# A nanobody against a bacterial DNA repair methyltransferase

Our target was a bacterial methylated-DNA--[protein]-cysteine S-methyltransferase.

The target sequence: MSGTVFGAFYDVVRRIPAGSVSTYGQVARLAGMPRSARLVGYAMASCQDPTVPCHRVVDRFGGTKAAFDTFAPGTQRALLEAEGVAFRLDGTVDLEQCLWTPES

The starting nanobody: QVQLVESGGGLVQPGGSLRLSCAASGRTEDILAINWVRQPPGKGLEWVSGIDYDVDIRVYADSVEGRFTIIRDNDKKMVYLQMTSLKTEDTAVYYCAKDTGDDSEGGGSLDSEGQGTQVTVSS

In silico complex, binder last:
């Protein structure tokens, strides 16, 4: 069931602290499904639960692309900047500073 | 070059069923995922369901889960959307689209060339 698959991704995303981001690939790997980064993207686009900080998931370059307009233009960036996430001049998140490093 | 053509739409009453078809032709070996998206009247595109060919996992939007089933038939190069318990809010033009997005970028760069197929749910 897609709800169970998406639920695993949402559980990982809930762990991302404010001020940090994760990537679709990192979320997939942490959920035990390392080949499913595409499905993480679908889960973020489908998210209806406001307790899941879906805005903290970005692509591998730090891009805040809105697949099927997951966020209105500029909204994801505004949410991330309000949490202290740094952006580069090209509009991508500064992953060297802001990529989440979960405890092993 | 991959071409996707939708068919199977129609007018049904609430509670009814329809099966949409997505026929693939051309270099279908390059398909990584197929999705159904829909556009309700006067609204933007809404993702409905998808199948990832690499991991063979089927996923659904919350609004259709339990009512819609995505079905893959590789021998016939077909993907179907079996719709049951249809509601008036399911009224839309339905498109099938291949996902051309990089897996590490979360997908969602959908490429649809078809004109879609109209589903109208009305009493």
């Amino acid at each position: 069931m897609s709800g169970t698959v998406f639920g695993a991704f949402y559980d990982v995303v809930r762990r991302i602290p404010a001020g940090s981001v994760s990537t679709y690939g990192q979320v997939a790997r942490l959920a035990g499904m390392p080949r499913s980064a595409r499905l993480v993207g679908y889960a973020m686009a489908s998210c209806q639960d406001p307790t899941v900080p879906c805005h903290r998931v970005v692509d591998r370059f730090g891009g805040t692309k809105a697949a099927f307009d997951t966020f209105a233009p500029g909204t994801q960036r505004a949410l991330l900047e309000a949490e202290g996430v740094a952006f580069r001049l090209d509009g991508t998140v500064d992953l060297e500073q802001c990529l989440w490093t979960p405890e092993s | 070059q991959v071409q996707l053509v939708e068919s199977g739409g129609g007018l049904v009453q609430p509670g009814g069923s329809l099966r949409l078809s997505c026929a693939a032709s051309g270099r279908t070996e390059d398909i990584l995922a197929i999705n159904w998206v829909r556009q309700p009247p006067g609204k933007g595109l809404e993702w409905v369901s998808g199948i990832d060919y690499d991991v063979d996992i089927r996923v659904y939007a919350d609004s259709v889960e339990g009512r819609f089933t995505i079905i893959r038939d590789n021998d016939k190069k077909m993907v179907y959307l079996q719709m049951t318990s249809l509601k008036t809010e399911d009224t839309a033009v339905y498109y099938c689209a291949k996902d051309t997005g990089d897996d590490s970028e979360g997908g969602g760069s959908l490429d649809s060339e078809g004109q879609g197929t109209q589903v109208t749910v009305s009493s």

Every structure and outcome here came from computer prediction, and none was measured at the bench.

## The surface facing target Arg35, Leu39 and Tyr42

In the first step the binder, numbered sequentially like the target, received valine in place of Asn35, phenylalanine in place of Val55 and glutamine in place of Val59. Per the model, this probably lowered affinity sharply relative to the starting design, our reference. Asn35 had hydrogen-bonded to target Tyr42, Val55 had rested on target Arg35, and Val59 had nestled among target Ser2, Phe6 and Leu39. The variant could not be placed reliably, and we cannot blame any one replacement.

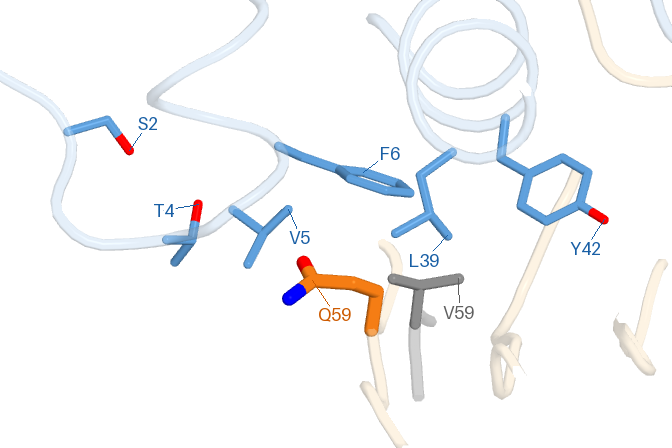
Glutamine in place of binder Val59 near target Ser2, Phe6 and Leu39, with the old side chain gray, the new one orange and target residues blue. The close-ups each come from a single predicted structure, whose polar contacts are dashed; the description keeps to bonds found in a majority of the models.

What isoleucine in place of binder Asp54 did to predicted binding was leave it about as it was. The aspartate had formed a salt bridge with target Arg35, whereas isoleucine only grazed target Arg35 and Arg38. That bridge was apparently dispensable, but the replacement was not kept.

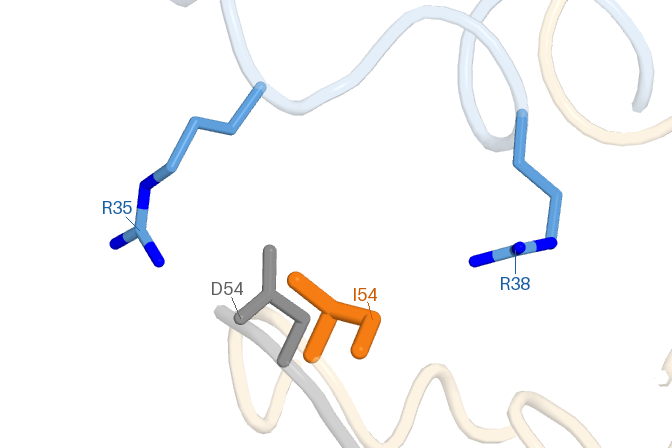
Isoleucine in place of binder Asp54, beside target Arg35 and Arg38.

With tryptophan in place of Val59, the binder may well have bound far less avidly, according to the prediction. Valine had fitted against target Ser2, Phe6 and Leu39. No trustworthy arrangement emerged with tryptophan, so crowding by its large ring is only a likely explanation.

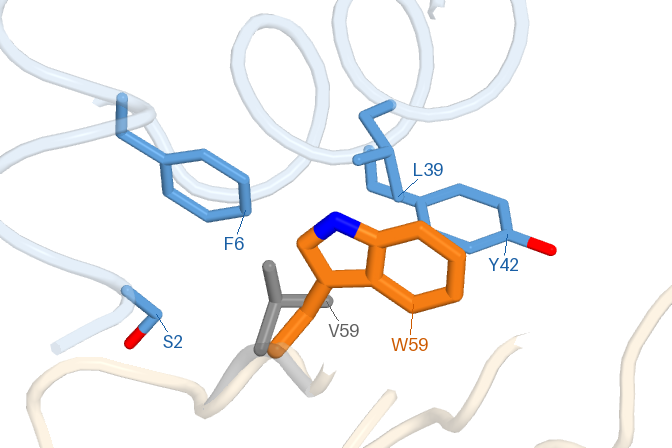
Tryptophan in place of binder Val59, laid onto the reference pose, with target Ser2, Phe6, Leu39 and Tyr42.

## The loops around target Arg38 and Arg60

Serine in place of Asp52, valine in place of Asp54 and aspartate in place of Gly106 in the binder were together expected to lower affinity greatly. Asp52 and Asp54 had paired with target Arg38 and Arg35, respectively, while Gly106 had hardly met the target. Removing both acids plausibly left those arginines short of partners, though the modelled complex was too uncertain to tell.

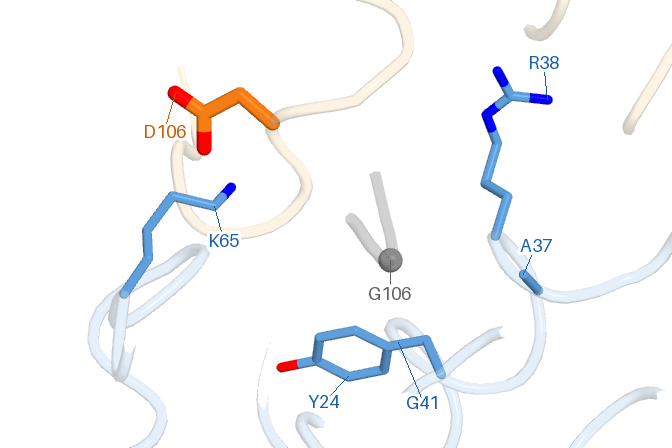
Aspartate in place of binder Gly106, laid onto the reference pose, with target Tyr24, Arg38 and Lys65.

Let's talk about phenylalanine in place of binder Asp103. It made little difference to computed binding. The aspartate had leaned on target Arg38, and the ring reached target Tyr24 and Ala37 as well. But the binder shifted, losing hydrogen bonds from its Gly101 to target Arg38 and its Ser104 to target Arg60. Gains and losses may have cancelled, and the reference stayed.

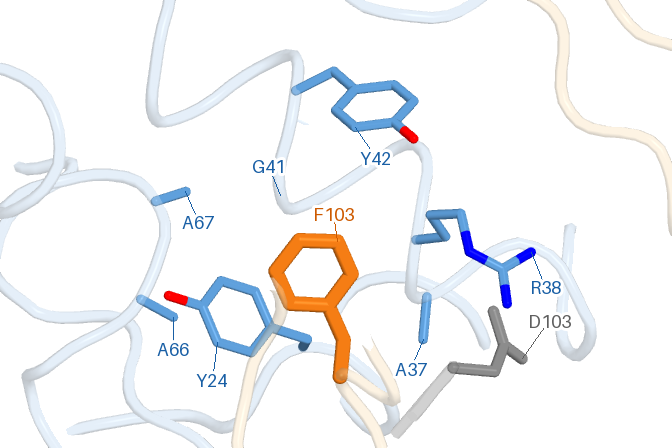
Phenylalanine in place of binder Asp103, with target Tyr24, Ala37 and Arg38.

Tyrosine in place of binder Glu105 weakened predicted binding. The glutamate had lain against target Asp59, so you might have expected relief from separating like charges. Yet tyrosine gave up that contact and merely brushed target Tyr24. Removing the charge seemingly did not pay when so little took its place.

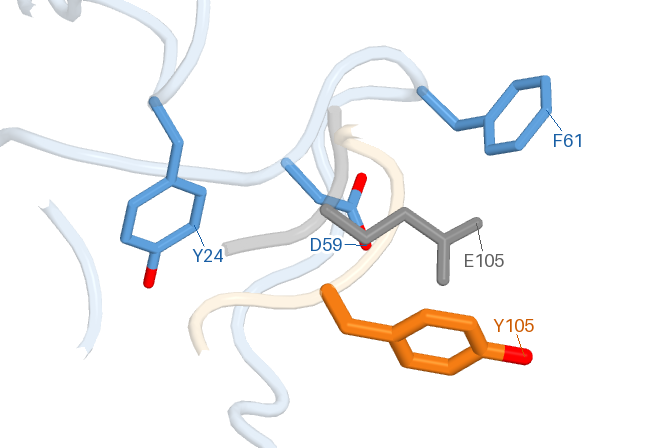
Tyrosine in place of binder Glu105, with target Tyr24, Asp59 and Phe61.

Per the model, aspartate in place of binder Gly106, this time alone, probably boosted affinity. Where glycine had only skimmed the surface, aspartate formed a salt bridge with target Arg60 and a backbone hydrogen bond to target Lys65. The binder repositioned, and its Gly108 also bonded to that lysine. These gains presumably outweighed the nearby negative charge of target Asp59 and the lost hydrogen bonds of binder Gly101 and Ser104. This variant became the reference.

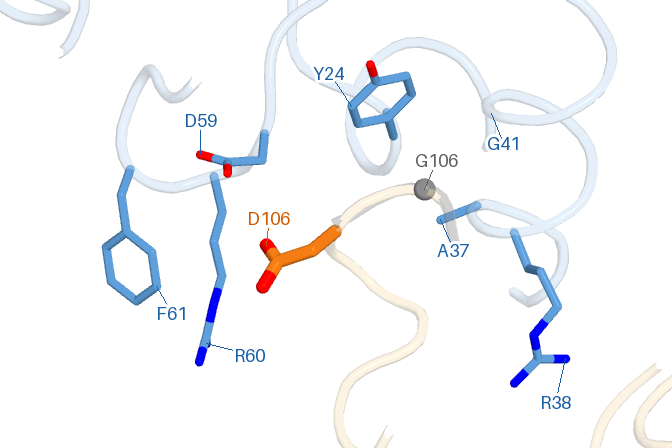
Aspartate in place of binder Gly106, with target Tyr24, Arg38, Asp59 and Arg60.

## The centre, at target Tyr42

The next step put leucine in place of binder Asn35, threonine in place of Asp54 and leucine in place of Asp99. What this did to modelled binding was weaken it severely. Asn35 and Asp99 had both hydrogen-bonded to target Tyr42, and both aspartates had formed salt bridges with target Arg38. A leucine side chain can do neither job, which may explain the loss, but the variant had no dependable placement to inspect.

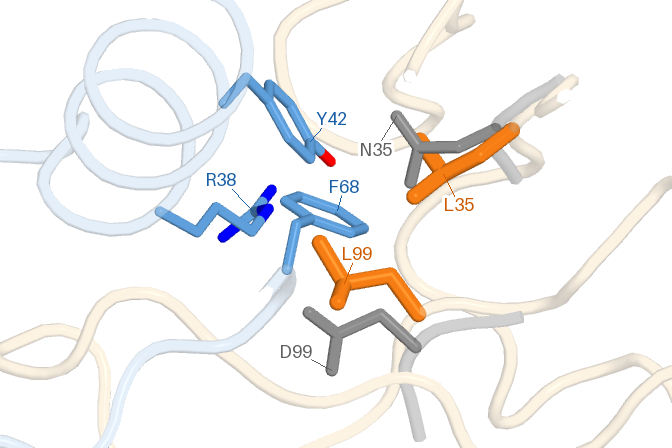
Leucines in place of binder Asp99 and Asn35, with target Arg38, Tyr42 and Phe68.

## The long loop beside target Tyr24 and Asp59

With lysine in place of Leu32, aspartate in place of Glu105 and glycine in place of Asp106, the binder may well have bound far more avidly, the prediction suggested. Lys32 lay against target Arg38, as leucine had, and Gly106 surrendered the salt bridge to target Arg60. Binder Glu105 had made only glancing contact in the reference, but the shorter Asp105 settled against target Tyr24, Asp59 and Arg60. It hydrogen-bonded to the backbone of target Arg60, and its own backbone paired with that of target Arg38.

The binder also shifted, bringing its Asn35, Val37 and Trp47 onto target Phe68. Asp105 is a tempting explanation, although the three replacements came together. All were carried forward as the new reference.

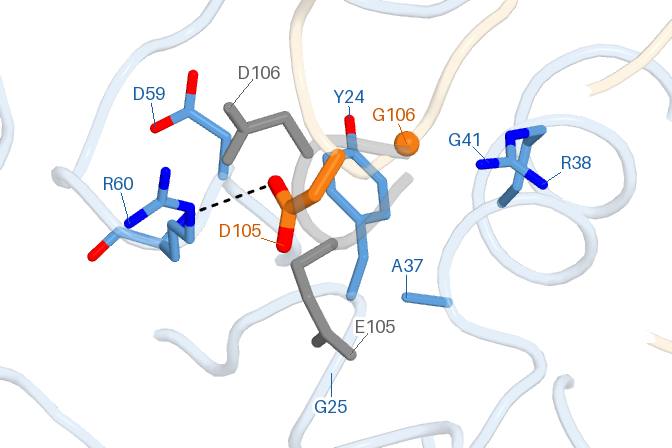
Glycine in place of binder Asp106 and aspartate in place of Glu105, with target Tyr24, Arg38, Asp59 and Arg60.

Glutamine in place of Asp105 in the binder was expected to lower affinity steeply. Glutamine still touched target Asp59 and gained a backbone hydrogen bond to target Lys65, but it lost the hold on target Tyr24, Arg38 and Arg60. The short aspartate's fit apparently mattered more than the like charge beside it.

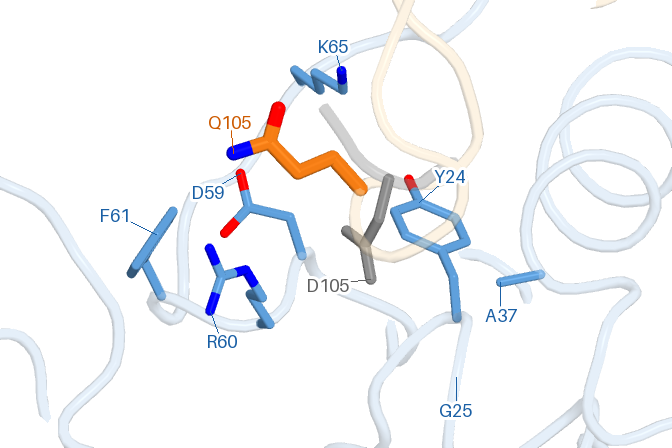
Glutamine in place of binder Asp105, with target Tyr24, Asp59, Arg60 and Lys65.

Let's turn to leucine in place of binder Ala33, glutamate in place of Asp105 and tyrosine in place of Leu110. Together they hurt predicted binding badly. Leu33 pressed on target Arg38 and Tyr42, which alanine had scarcely reached, while Tyr110 kept target Phe68 but let go of Asp69. Binder Glu105 stayed beside target Asp59 without the aspartate's hydrogen bonds. That echoed the glutamine result and suggested that length mattered, though the other replacements may have contributed.

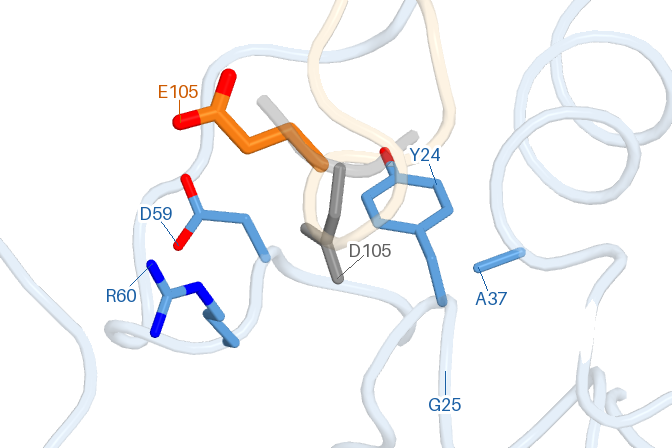
Glutamate in place of binder Asp105, with target Tyr24, Asp59 and Arg60.

Serine in place of binder Gly106 weakened computed binding. Neither residue made much contact, but elsewhere binder Asn35 and Gly108 both lost their links to target Phe68. Since aspartate had helped here next to Glu105, any preference for glycine seemed to depend on context. Perhaps its flexibility suited the loop shape adopted with Asp105.

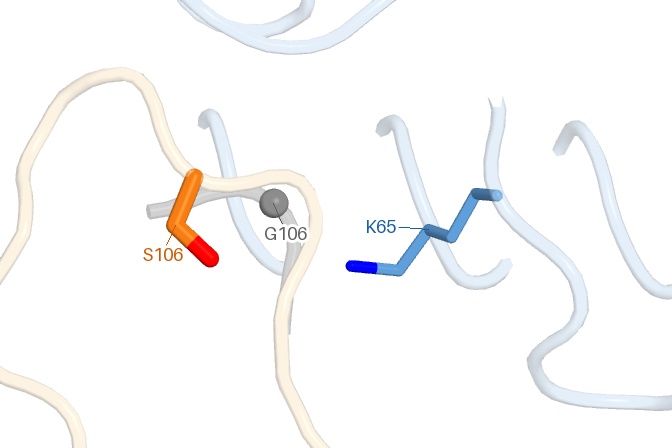
Serine in place of binder Gly106, with the old binder laid onto the new pose and target Lys65 drawn.

## The flanks, from target Arg35 to Phe68

Per the model, tryptophan in place of binder Asp54 probably lowered affinity a great deal. In this reference, aspartate had made a backbone hydrogen bond to target Arg35 and a salt bridge with target Arg38. Tryptophan simply lay against the first of those arginines. Isoleucine had been tolerated in the starting design, so the cost may have reflected the ring's bulk or the aspartate's changed role.

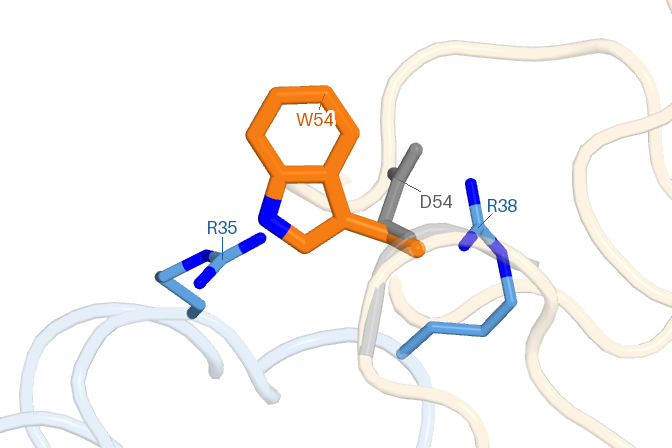
Tryptophan in place of binder Asp54, beside target Arg35 and Arg38.

Then came proline in place of binder Asp52, glutamine in place of Arg58 and valine in place of Gly108. What they did to predicted binding was weaken it greatly. Proline lost the salt bridge to target Arg38, and valine traded a backbone hydrogen bond with target Phe68 for packing against that residue and target Tyr42. Binder position 58 had little contact either way. The binder moved, and its new nonpolar contacts apparently could not make up for the polar ones.

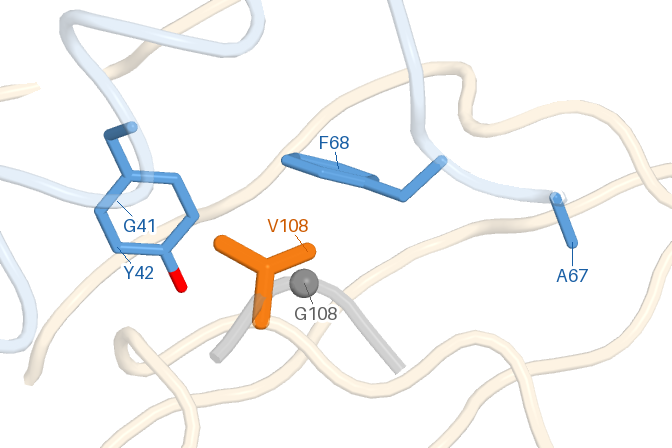
Valine in place of binder Gly108, with target Gly41, Tyr42, Ala67 and Phe68.

With lysine in place of Ile57, alanine in place of Arg58 and proline in place of Gly108, the binder may well have bound less avidly, as modelled. Lys57 still rested on target Leu39, and Ala58 remained peripheral. Proline met target Gly41 and Tyr42, but the backbone bond to target Phe68 disappeared, as did the packing of binder Asn35 and Val37 on that ring. Proline's rigid backbone, which lacks an amide hydrogen, was a plausible cause, though it was not tested alone.

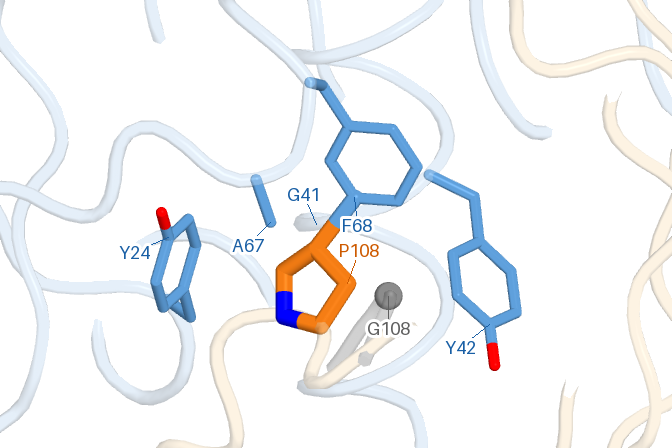
Proline in place of binder Gly108, with target Gly41, Tyr42 and Phe68.

## The stretch from target Arg35 to Tyr42

Tryptophan in place of Ala33, proline in place of Asn35 and asparagine in place of Asp99 in the binder were expected to lower affinity drastically. Ala33 had sat just at the reach of target Arg38 and Tyr42, while the other two had hydrogen-bonded to that tyrosine. The prediction found no convincing arrangement. Added bulk, a distorted strand or the missing charge could each have been responsible.

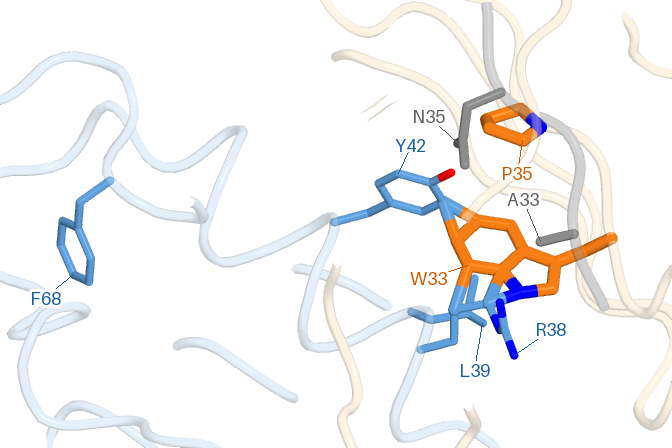
Tryptophan in place of binder Ala33 and proline in place of Asn35, with target Arg38, Leu39, Tyr42 and Phe68.

Let's consider tyrosine in place of binder Val55. It hurt predicted binding severely. Tyrosine kept valine's contact with target Arg35 and even added a hydrogen bond to its backbone. However, binder Asp54 lost its own bond to that arginine, and binder Asn35 and Gly108 lost their links to target Phe68. Accommodating the larger ring may have disturbed the wider fit.

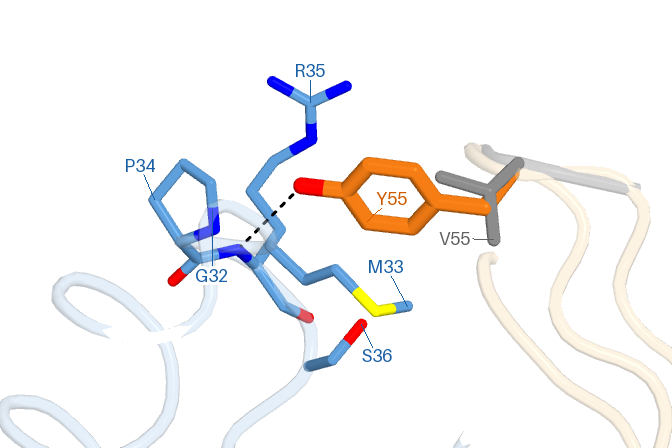
Tyrosine in place of binder Val55, with the old binder laid onto the new pose, near target Pro34, Arg35 and Ser36.

Tryptophan in place of binder Lys32 greatly weakened computed binding. Both side chains lay against target Arg38, so the local contact did not explain it. Nearby, binder Asp54 switched its salt bridge from target Arg38 to Arg35, and farther off binder Gly108 lost its bond to target Phe68. The damage may therefore have been indirect.

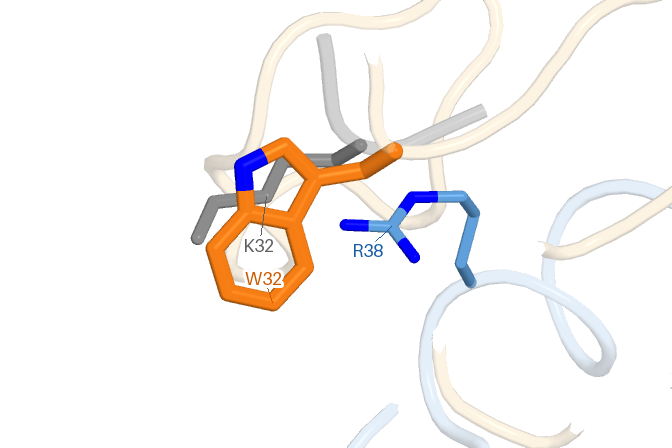
Tryptophan in place of binder Lys32, beside target Arg38.

## The whole interface

The best design overall came from the ninth step and was predicted to bind far better than the start. It differed only by lysine in place of Leu32 and aspartate in place of Glu105, since position 106 had returned to glycine.

Its sequence: QVQLVESGGGLVQPGGSLRLSCAASGRTEDIKAINWVRQPPGKGLEWVSGIDYDVDIRVYADSVEGRFTIIRDNDKKMVYLQMTSLKTEDTAVYYCAKDTGDDSDGGGSLDSEGQGTQVTVSS

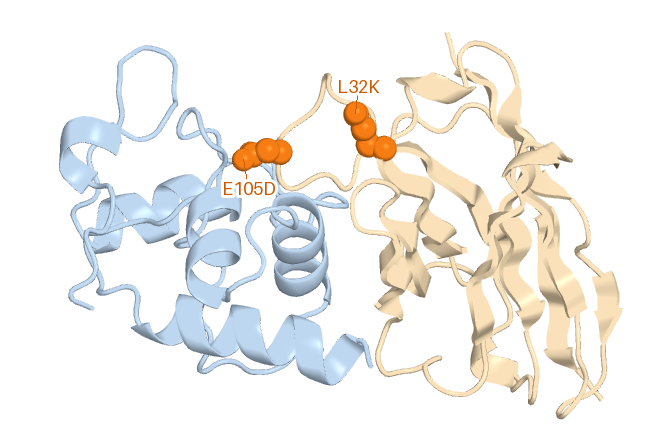
The whole final complex, with the target pale blue, the binder pale orange and the side chains that differ from the start as orange spheres.

So what did this target want? The predictions favored a short aspartate at binder position 105, seated against target Tyr24 and Arg60 despite the neighbouring target Asp59. In that setting they preferred glycine at binder position 106 and, judging from combined replacements, at 108, whose backbone bonded to target Phe68.

The favored design met target Arg38 with acids at binder positions 52 and 54 and a flexible lysine at 32. It offered target Tyr42 hydrogen bonds from binder Asn35 and Asp99, although positions 35, 52 and 99 were never changed alone. Compact valines at binder positions 55 and 59 covered target Arg35, Phe6 and Leu39, while binder Val37, Trp47 and Leu110 gave target Phe68 a hydrophobic surface.

The predictions argued against large aromatic rings at binder positions 32, 54, 55 and 59, longer side chains at 105, and stripping away the polar partners of target Arg38 and Tyr42. Above all, they favored side chains that fitted their own spot while preserving the contacts around them.